# Fitting a helical minibinder to the strand and loop of a HicB-like antitoxin

How can a helix grip a surface where aromatic rings and prolines lie among charged groups and bare backbone? The rings favor nonpolar cover, while any polar group buried beside them needs a partner to replace water. That was the problem posed by an N-terminal strand and a nearby loop on our target, a HicB-like antitoxin domain-containing protein from Veillonellaceae.

Target sequence: MRYIYPAIFTYKRNQGVYVADFPDIAGCSANGKSMEEAMNSARLALCRMLLELEEKSEFFPPPSDSTLLRLKNRGCTICMVVADTAVTRLEREQRMKEASLWNQTKEKAGYSKKLSRVFEFKI

Starting minibinder, 85 residues: MVNAARRFWRVVKRIYRYVMKLLKKKDPEKAEEYNNHFKNLEKVYNKWERKAKKGDPGIKKKTKKMLKNLASFKKYSKSLEKSLS

In silico complex, binder last:
Amino acid sequence: MRYIYPAIFTYKRNQGVYVADFPDIAGCSANGKSMEEAMNSARLALCRMLLELEEKSEFFPPPSDSTLLRLKNRGCTICMVVADTAVTRLEREQRMKEASLWNQTKEKAGYSKKLSRVFEFKI
Amino acid sequence: MVNAARRFWRVVKRIYRYVMKLLKKKDPEKAEEYNNHFKNLEKVYNKWERKAKKGDPGIKKKTKKMLKNLASFKKYSKSLEKSLS
Repeated sequence: MRYIYPAIFTYKRNQGVYVADFPDIAGCSANGKSMEEAMNSARLALCRMLLELEEKSEFFPPPSDSTLLRLKNRGCTICMVVADTAVTRLEREQRMKEASLWNQTKEKAGYSKKLSRVFEFKI
Repeated sequence: MVNAARRFWRVVKRIYRYVMKLLKKKDPEKAEEYNNHFKNLEKVYNKWERKAKKGDPGIKKKTKKMLKNLASFKKYSKSLEKSLS
């Protein structure tokens, strides 16, 4: 399903990175060396978190009002981040199929067991 | 306390139907988003209801959590309704 959540982006001058925090989704944060990288990482983190909660039938709070967040976080950049758990699920399934096919091809070609671990996805 | 959560769920469903009618007219994209959050709440409620029927020994704590979830969705519903006026 499709969800939209506000993320708060902060530039950490000492580390040279943008950090994204989701005030509504506990434990959901990301970073990147550019705003574009941080945004993409934030989308992926939100997607993974919401998919996990959805599959466990766990409640996730609805999004905060972005107007109120902007008032409380003056000087921060606030962006709306879109996550689609149906798309995230399909992408995970596709990676699992590709890993299975690669391992099967490797076994037929006599590849070493070490190469199969490169395609063994955790998460 | 279980019966209070069942009564609150019925109230939340009525609120959902009302706000959803308004959103479909004024903001169809928000209507889809609101429906997706309602579907999450409904799955959580149905999971809780099954445990309540079984007499799960931890049901008192889980019912308090369910009441908080229902209140959170009601607050979200009122915020959306207010934004349409």

All structures and binding effects here were computed, and experiments would be needed to confirm them. The binder faced the target with its second and third helices. Every mutation was in the binder, and each design was built from and compared with the best design so far.

## p.Lys39Asn, p.Asn69Pro and p.Tyr76Asn

We began with Lys39, Asn69 and Tyr76, which lay against the target's Met1, Phe59 and Pro62–Pro63, respectively. This design was predicted to bind far more weakly. Asn39 and Pro69 kept those neighbors, but Asn76 lost target Pro63. Removing a ring and putting proline in a helix may both have hurt.

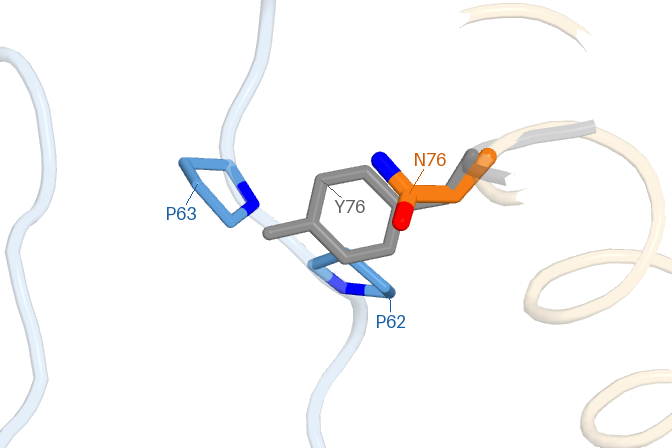
p.Tyr76Asn beside target Pro62 and Pro63, with the old side chain gray, the new one orange and the target blue. Only one of the repeated predictions is pictured each time, with dashes for its possible hydrogen bonds; only those that persist from model to model count as bonds in the text.

## p.Glu33Leu, p.Lys43Arg and p.Asn69Glu

Glu33 rested on target Ile4, Lys43 grazed target Glu54 and Ser57, and Asn69 met target Phe59. Predicted affinity increased, making this the best design so far, with all three mutations carried forward.

Leu33 spread across the target's Arg2, Tyr3 and Ile4, while Arg43 made only glancing contact and Glu69 stayed on target Phe59. Binder Glu29 and Glu32 formed salt bridges to target Arg2, and binder Lys47 reached target Ser57. Leucine plausibly suited the strand's nonpolar surface, although its contribution was not isolated.

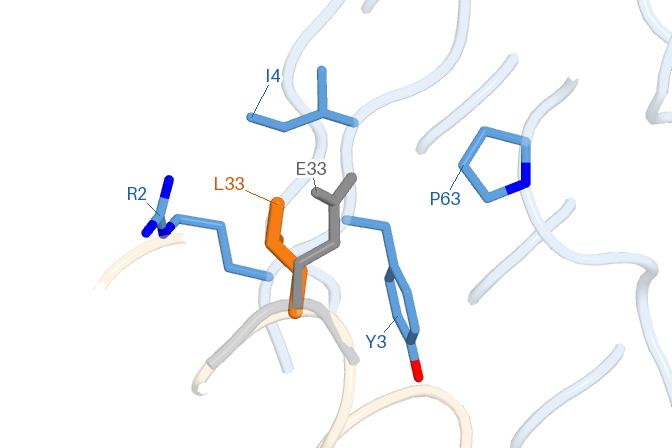
p.Glu33Leu with target Arg2, Tyr3, Ile4 and Pro63.

## p.Lys13Gln, p.Lys51Glu and p.Lys54Ala

None of these binder lysines touched the target steadily. Predicted affinity was essentially unchanged, and the mutations were not kept. The replacements also stayed clear of the interface, which probably explains the indifference.

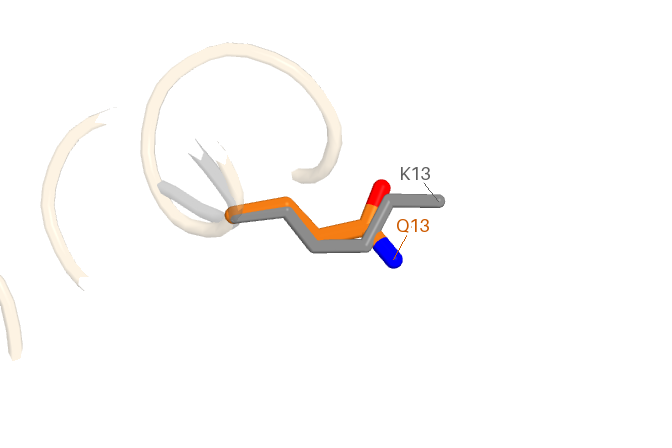
p.Lys13Gln, with no target residue near enough to draw.

## p.Glu29Asp, p.Asn36Leu and p.Ser72Val

Glu29 paired with target Arg2, and Ser72 touched target Phe59. Asn36 lay on target Met1 and Tyr3 and hydrogen-bonded to the backbone of target Arg2. The mutations were expected to reduce affinity sharply.

Val72 added target Pro62, but Leu36 kept only target Met1, and the salt bridges to target Arg2 disappeared. Leucine's side chain cannot hydrogen-bond, and aspartate has less reach than glutamate, so the hold on the strand probably loosened.

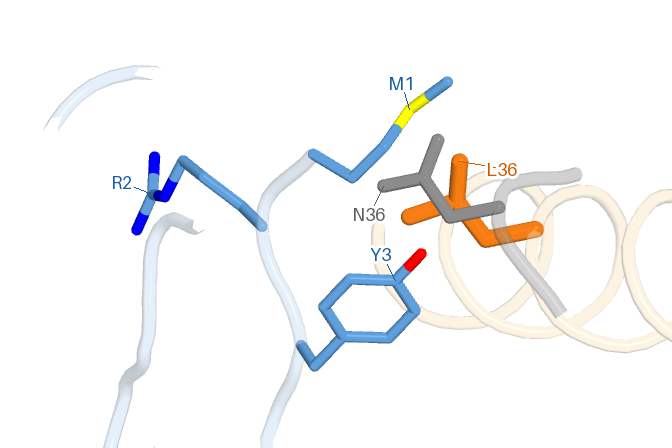
p.Asn36Leu with target Met1, Arg2 and Tyr3.

## p.Glu29Ile, p.Val44Glu and p.Glu69Met

Glu29 bridged to target Arg2, Val44 covered target Glu58 and Phe59, and Glu69 met that same ring. By the score, this design was far inferior. Ile29 lost contact, while Glu44 and Met69 touched only target Phe59. An acid at position 44 may have been unwelcome beside a nonpolar ring and another glutamate.

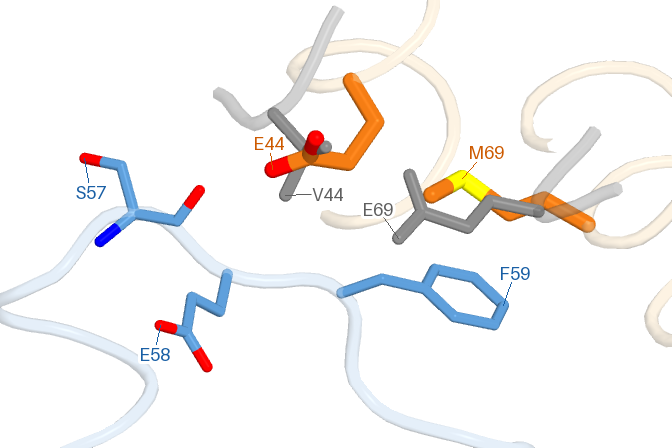
p.Val44Glu and p.Glu69Met with target Ser57, Glu58 and Phe59.

## p.Glu32Asp, p.Arg43Gln and p.Tyr76His

Glu32 paired with target Arg2, Arg43 skimmed the target near Glu54, and Tyr76 covered target Pro62 and Pro63. Predicted affinity decreased. His76 retained the prolines and Gln43 remained marginal, but Asp32 lost the salt bridge, perhaps because it was too short.

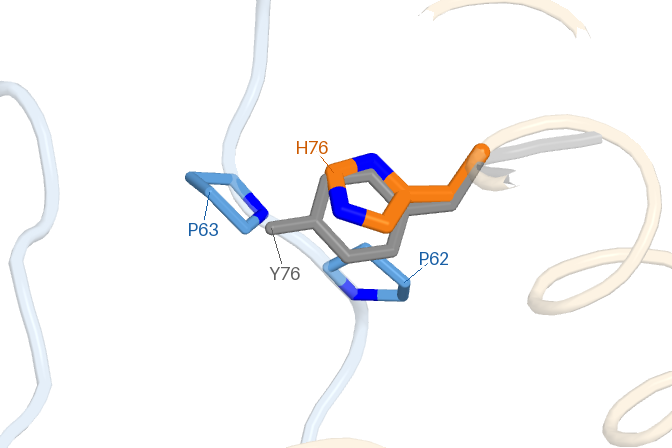
p.Tyr76His with target Pro62 and Pro63.

## p.Glu29Val, p.Glu32Pro, p.His37Phe and p.Asn40Ser

Glu29 and Glu32 engaged target Arg2. His37 nestled among the target's Tyr3, Tyr5, Phe60 and Pro63, and Asn40 also met target Phe60. Much weaker binding was predicted. Phe37 and Ser40 preserved those contacts, whereas Val29 and Pro32 made no steady ones. The missing acids and a proline within the helix were the likelier causes.

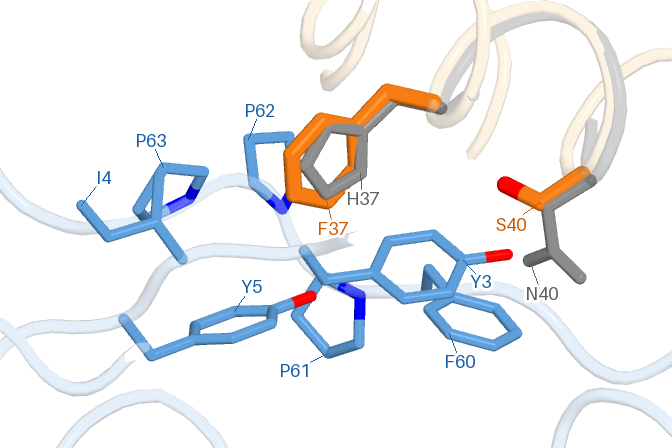
p.His37Phe and p.Asn40Ser with target Tyr3 to Tyr5 and Phe60 to Pro63.

## p.Glu29Met, p.Arg43Tyr and p.Lys47Arg

Glu29 paired with target Arg2, and Arg43 only brushed the surface. Lys47 hydrogen-bonded to the backbone of target Lys56 and leaned on target Ser57. Predicted affinity fell steeply.

Tyr43 and Arg47 gained hydrogen bonds to target Ser57, but Met29 hardly reached target Arg2, and binder His37 lost target Tyr5. New bonds on the loop apparently did not offset losses on the strand.

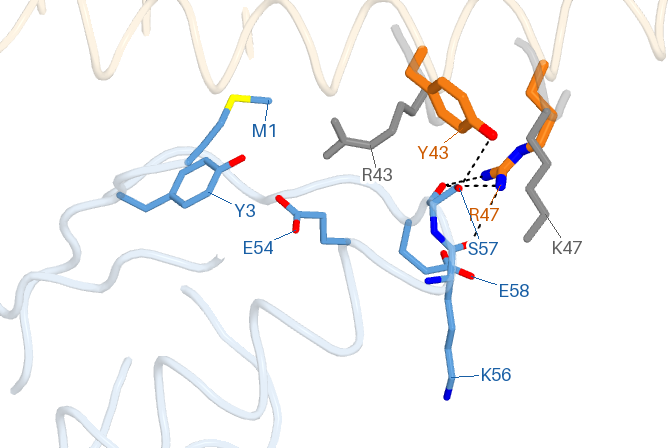
p.Lys47Arg and p.Arg43Tyr with target Met1, Tyr3, Glu54 and Lys56 to Glu58.

## p.Glu32Ile, p.His37Ile and p.Lys47Tyr

Glu32 held target Arg2, His37 sat among the target's rings, and Lys47 bonded to the backbone of target Lys56. This design proved far inferior by the score. Ile32 and Tyr47 had no steady partners, and Ile37 kept only target Tyr3 and Pro63. Hydrophobicity seemed a poor substitute for charge and shape.

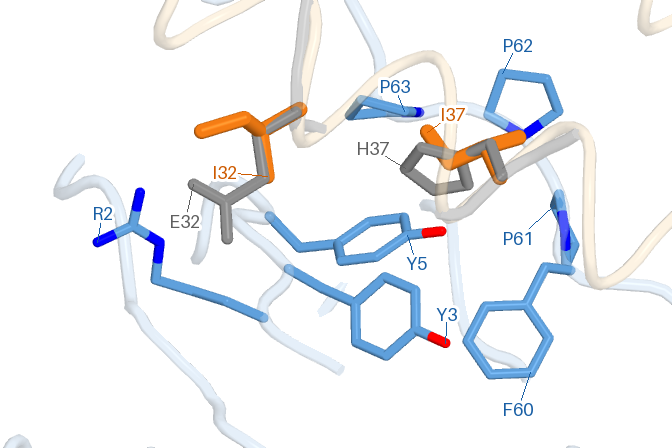
p.His37Ile and p.Glu32Ile with target Arg2, Tyr3, Tyr5 and Phe60 to Pro63.

## p.Glu32Met, p.Asn36Gly, p.Arg43Gln and p.Tyr76Phe

Glu32 and Asn36 held the side chain and backbone of target Arg2, respectively. Arg43 grazed the surface, and Tyr76 lay on the target's prolines. A large reduction in affinity was expected.

Phe76 kept the prolines, but Met32 and Gln43 lost contact, and Gly36 scarcely met the strand. Despite new contacts with target Ile4 and Val82, losing the polar bonds to target Arg2 probably mattered, as may glycine's poor helix propensity.

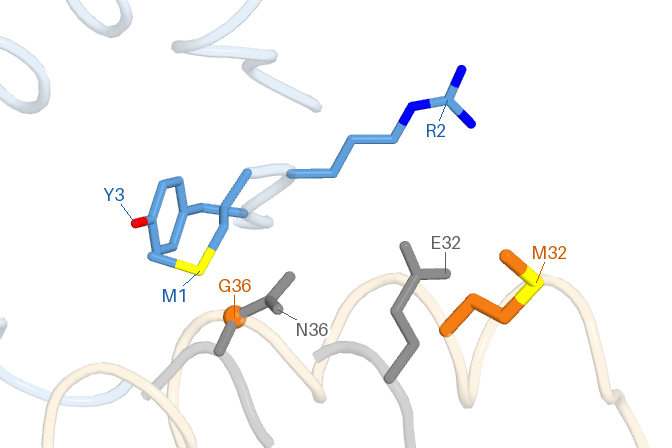
p.Asn36Gly and p.Glu32Met with target Met1, Arg2 and Tyr3.

## p.Leu33Val, p.Glu69Asp and p.Tyr76Glu

Leu33 spanned target Arg2 to Ile4, Glu69 touched target Phe59, and Tyr76 covered target Pro62 and Pro63. The design was predicted to bind much more weakly. Asp69 kept its neighbor, but Val33 reached only target Ile4, and Glu76 only target Pro62. Reduced nonpolar coverage on both strand and loop was a reasonable explanation.

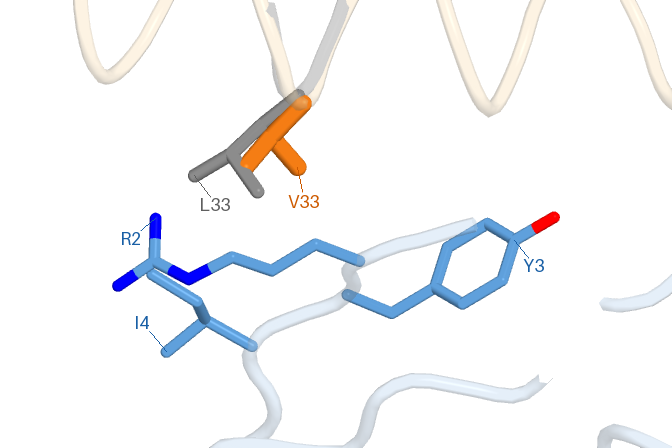
p.Leu33Val with target Arg2, Tyr3 and Ile4.

## p.Val44Leu, p.Lys47Arg and p.Glu69Leu

All three binder residues faced the loop: Val44 at target Glu58 and Phe59, Lys47 at target Lys56 and Ser57, and Glu69 at target Phe59. Predicted affinity dropped greatly, and the binder could not be placed reliably. Crowding by Leu44 was conceivable, but there were no dependable contacts to support an explanation.

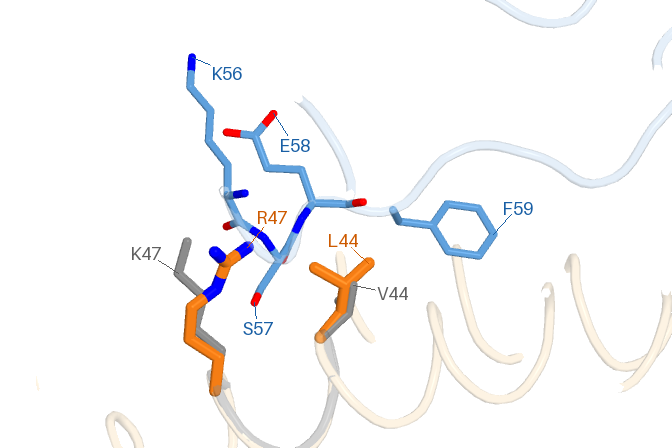
p.Lys47Arg and p.Val44Leu, laid onto the earlier design's pose, with target Lys56 to Phe59.

## p.Glu42Gln, p.Lys68Arg, p.Leu70Met and p.Ser79Arg

None of the four original residues had a steady partner on the target. This design was predicted to bind more tightly and became the best design so far, with all four mutations retained.

Gln42, Arg68 and Met70 stayed out of contact. Arg79, however, hydrogen-bonded to the backbone of target Pro63 and lay against target Asp65. Its long, positive side chain plausibly extended the interface, though the other mutations may have contributed.

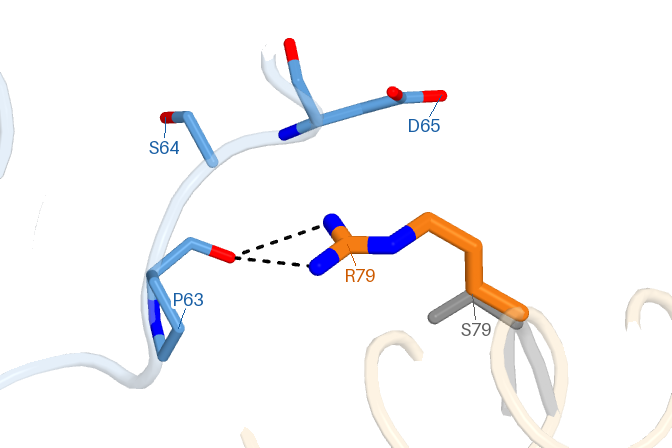
p.Ser79Arg with target Pro63, Ser64 and Asp65.

## p.Arg43Gln, p.Glu69Ser, p.Tyr76Leu and p.Arg79Lys

Arg43 skirted the surface, Glu69 met target Phe59, Tyr76 covered the target's prolines, and Arg79 engaged target Pro63 and Asp65. The score rated this design inferior.

Gln43 and Ser69 changed little. Lys79 formed a salt bridge with target Asp65, but Lys79, Leu76 and binder His37 all lacked contact with target Pro63. Uncovering that proline may have outweighed the new charge pair.

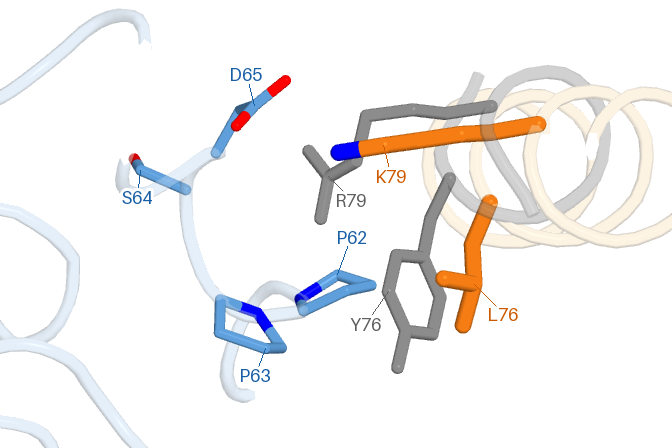
p.Arg79Lys and p.Tyr76Leu with target Pro62 to Asp65.

## p.Tyr16His, p.His37Gln, p.Glu69Asp and p.Lys74Tyr

Tyr16 and Lys74 had no steady target contacts. His37 now touched the target's Tyr3, Tyr5, Pro62 and Pro63, and Glu69 met target Phe59. Predicted affinity held about level, so the best design so far stood.

His16 and Tyr74 made no steady contact, and Asp69 stayed on target Phe59. Gln37 touched target Pro62 and hydrogen-bonded to target Tyr5, perhaps compensating for its reduced packing.

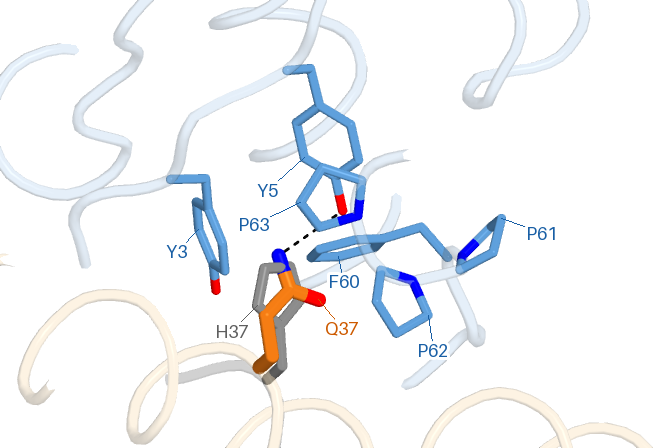
p.His37Gln with target Tyr3, Tyr5 and Phe60 to Pro63.

## p.Gln42Lys, p.Glu69Asp and p.Tyr76Trp

Gln42 lay outside the interface, Glu69 touched target Phe59, and Tyr76 rested on target Pro62 and Pro63. These mutations were expected to reduce affinity.

Each replacement kept the same contact pattern, yet binder His37 lost target Pro63, and binder Arg79 lost target Asp65. Since Asp69 had just been tolerated, the bulky tryptophan may have disturbed its neighbors.

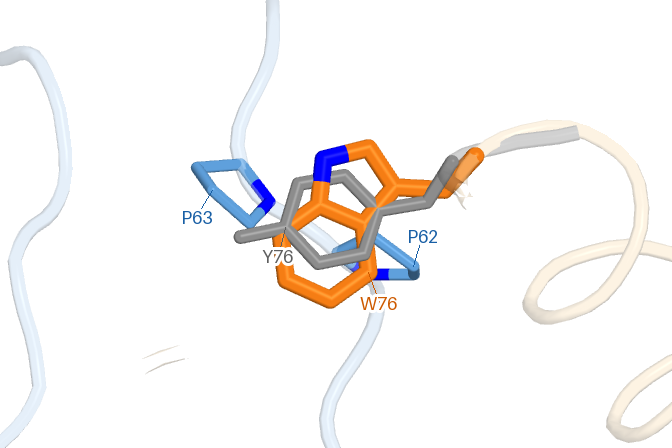
p.Tyr76Trp with target Pro62 and Pro63.

## p.Glu32Ser, p.His37Asp and p.Leu41Arg

Glu32 paired with target Arg2, His37 lay among the target's tyrosines and prolines, and Leu41 rested on target Phe59. Far weaker binding was predicted, and no trustworthy complex emerged. Removing an acid from the strand's edge while placing charges against rings could have been responsible, but this remained conjecture.

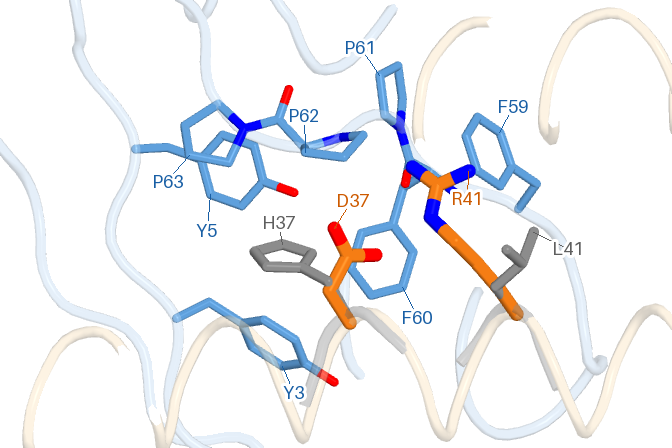
p.His37Asp and p.Leu41Arg, laid onto the earlier design's pose, with target Tyr3, Tyr5 and Phe59 to Pro63.

## The combined mutations

The best design overall carried p.Glu33Leu, p.Glu42Gln, p.Lys43Arg, p.Lys68Arg, p.Asn69Glu, p.Leu70Met and p.Ser79Arg. It was far superior to the start by the score, and its interface was modelled with confidence.

Final sequence: MVNAARRFWRVVKRIYRYVMKLLKKKDPEKAELYNNHFKNLQRVYNKWERKAKKGDPGIKKKTKKMLREMASFKKYSKRLEKSLS

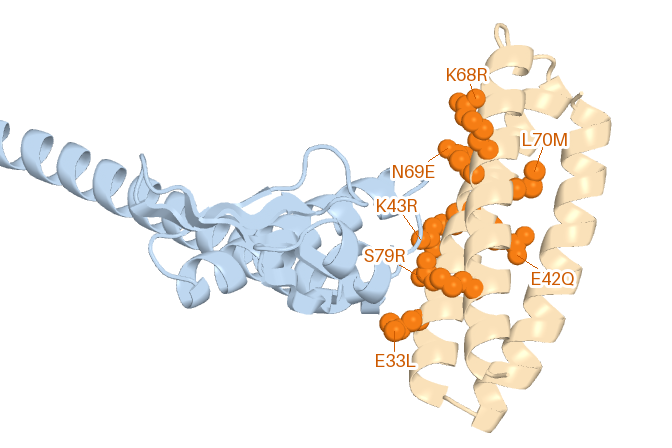
The final complex, with the target pale blue, the binder pale orange and the side chains that differ from the start as orange spheres.

## What this target wants from a binder

Because mutations always came in groups, these preferences were inferences. Along the strand, the predictions favored binder Glu32 for a salt bridge to target Arg2, Asn36 for that residue's backbone, and Leu33 for covering target Arg2 to Ile4. Binder Lys39 rested on target Met1. Every design replacing binder Glu29 scored much lower, although its salt bridge was absent from the final model.

Between strand and loop, the predictions favored histidine or possibly glutamine at binder position 37, with Asn40 against target Phe60. Around target Phe59, they favored the binder's nonpolar Leu41 and Val44, a small Ser72, and glutamate or aspartate at 69. Binder Lys47 supplied a donor for the backbone of target Lys56. At the loop's other end, the preferred pair was binder Tyr76 over target Pro62 and Pro63, with binder Arg79 reaching target Pro63 and Asp65.

The predictions argued against helical prolines, charges at binder positions 41 and 44, shorter or neutral replacements for the acids facing target Arg2, and swapping binder Tyr76, even for another aromatic residue. Above all, they favored holding strand and loop together, since gaining a contact on one while loosening the other did not raise predicted affinity.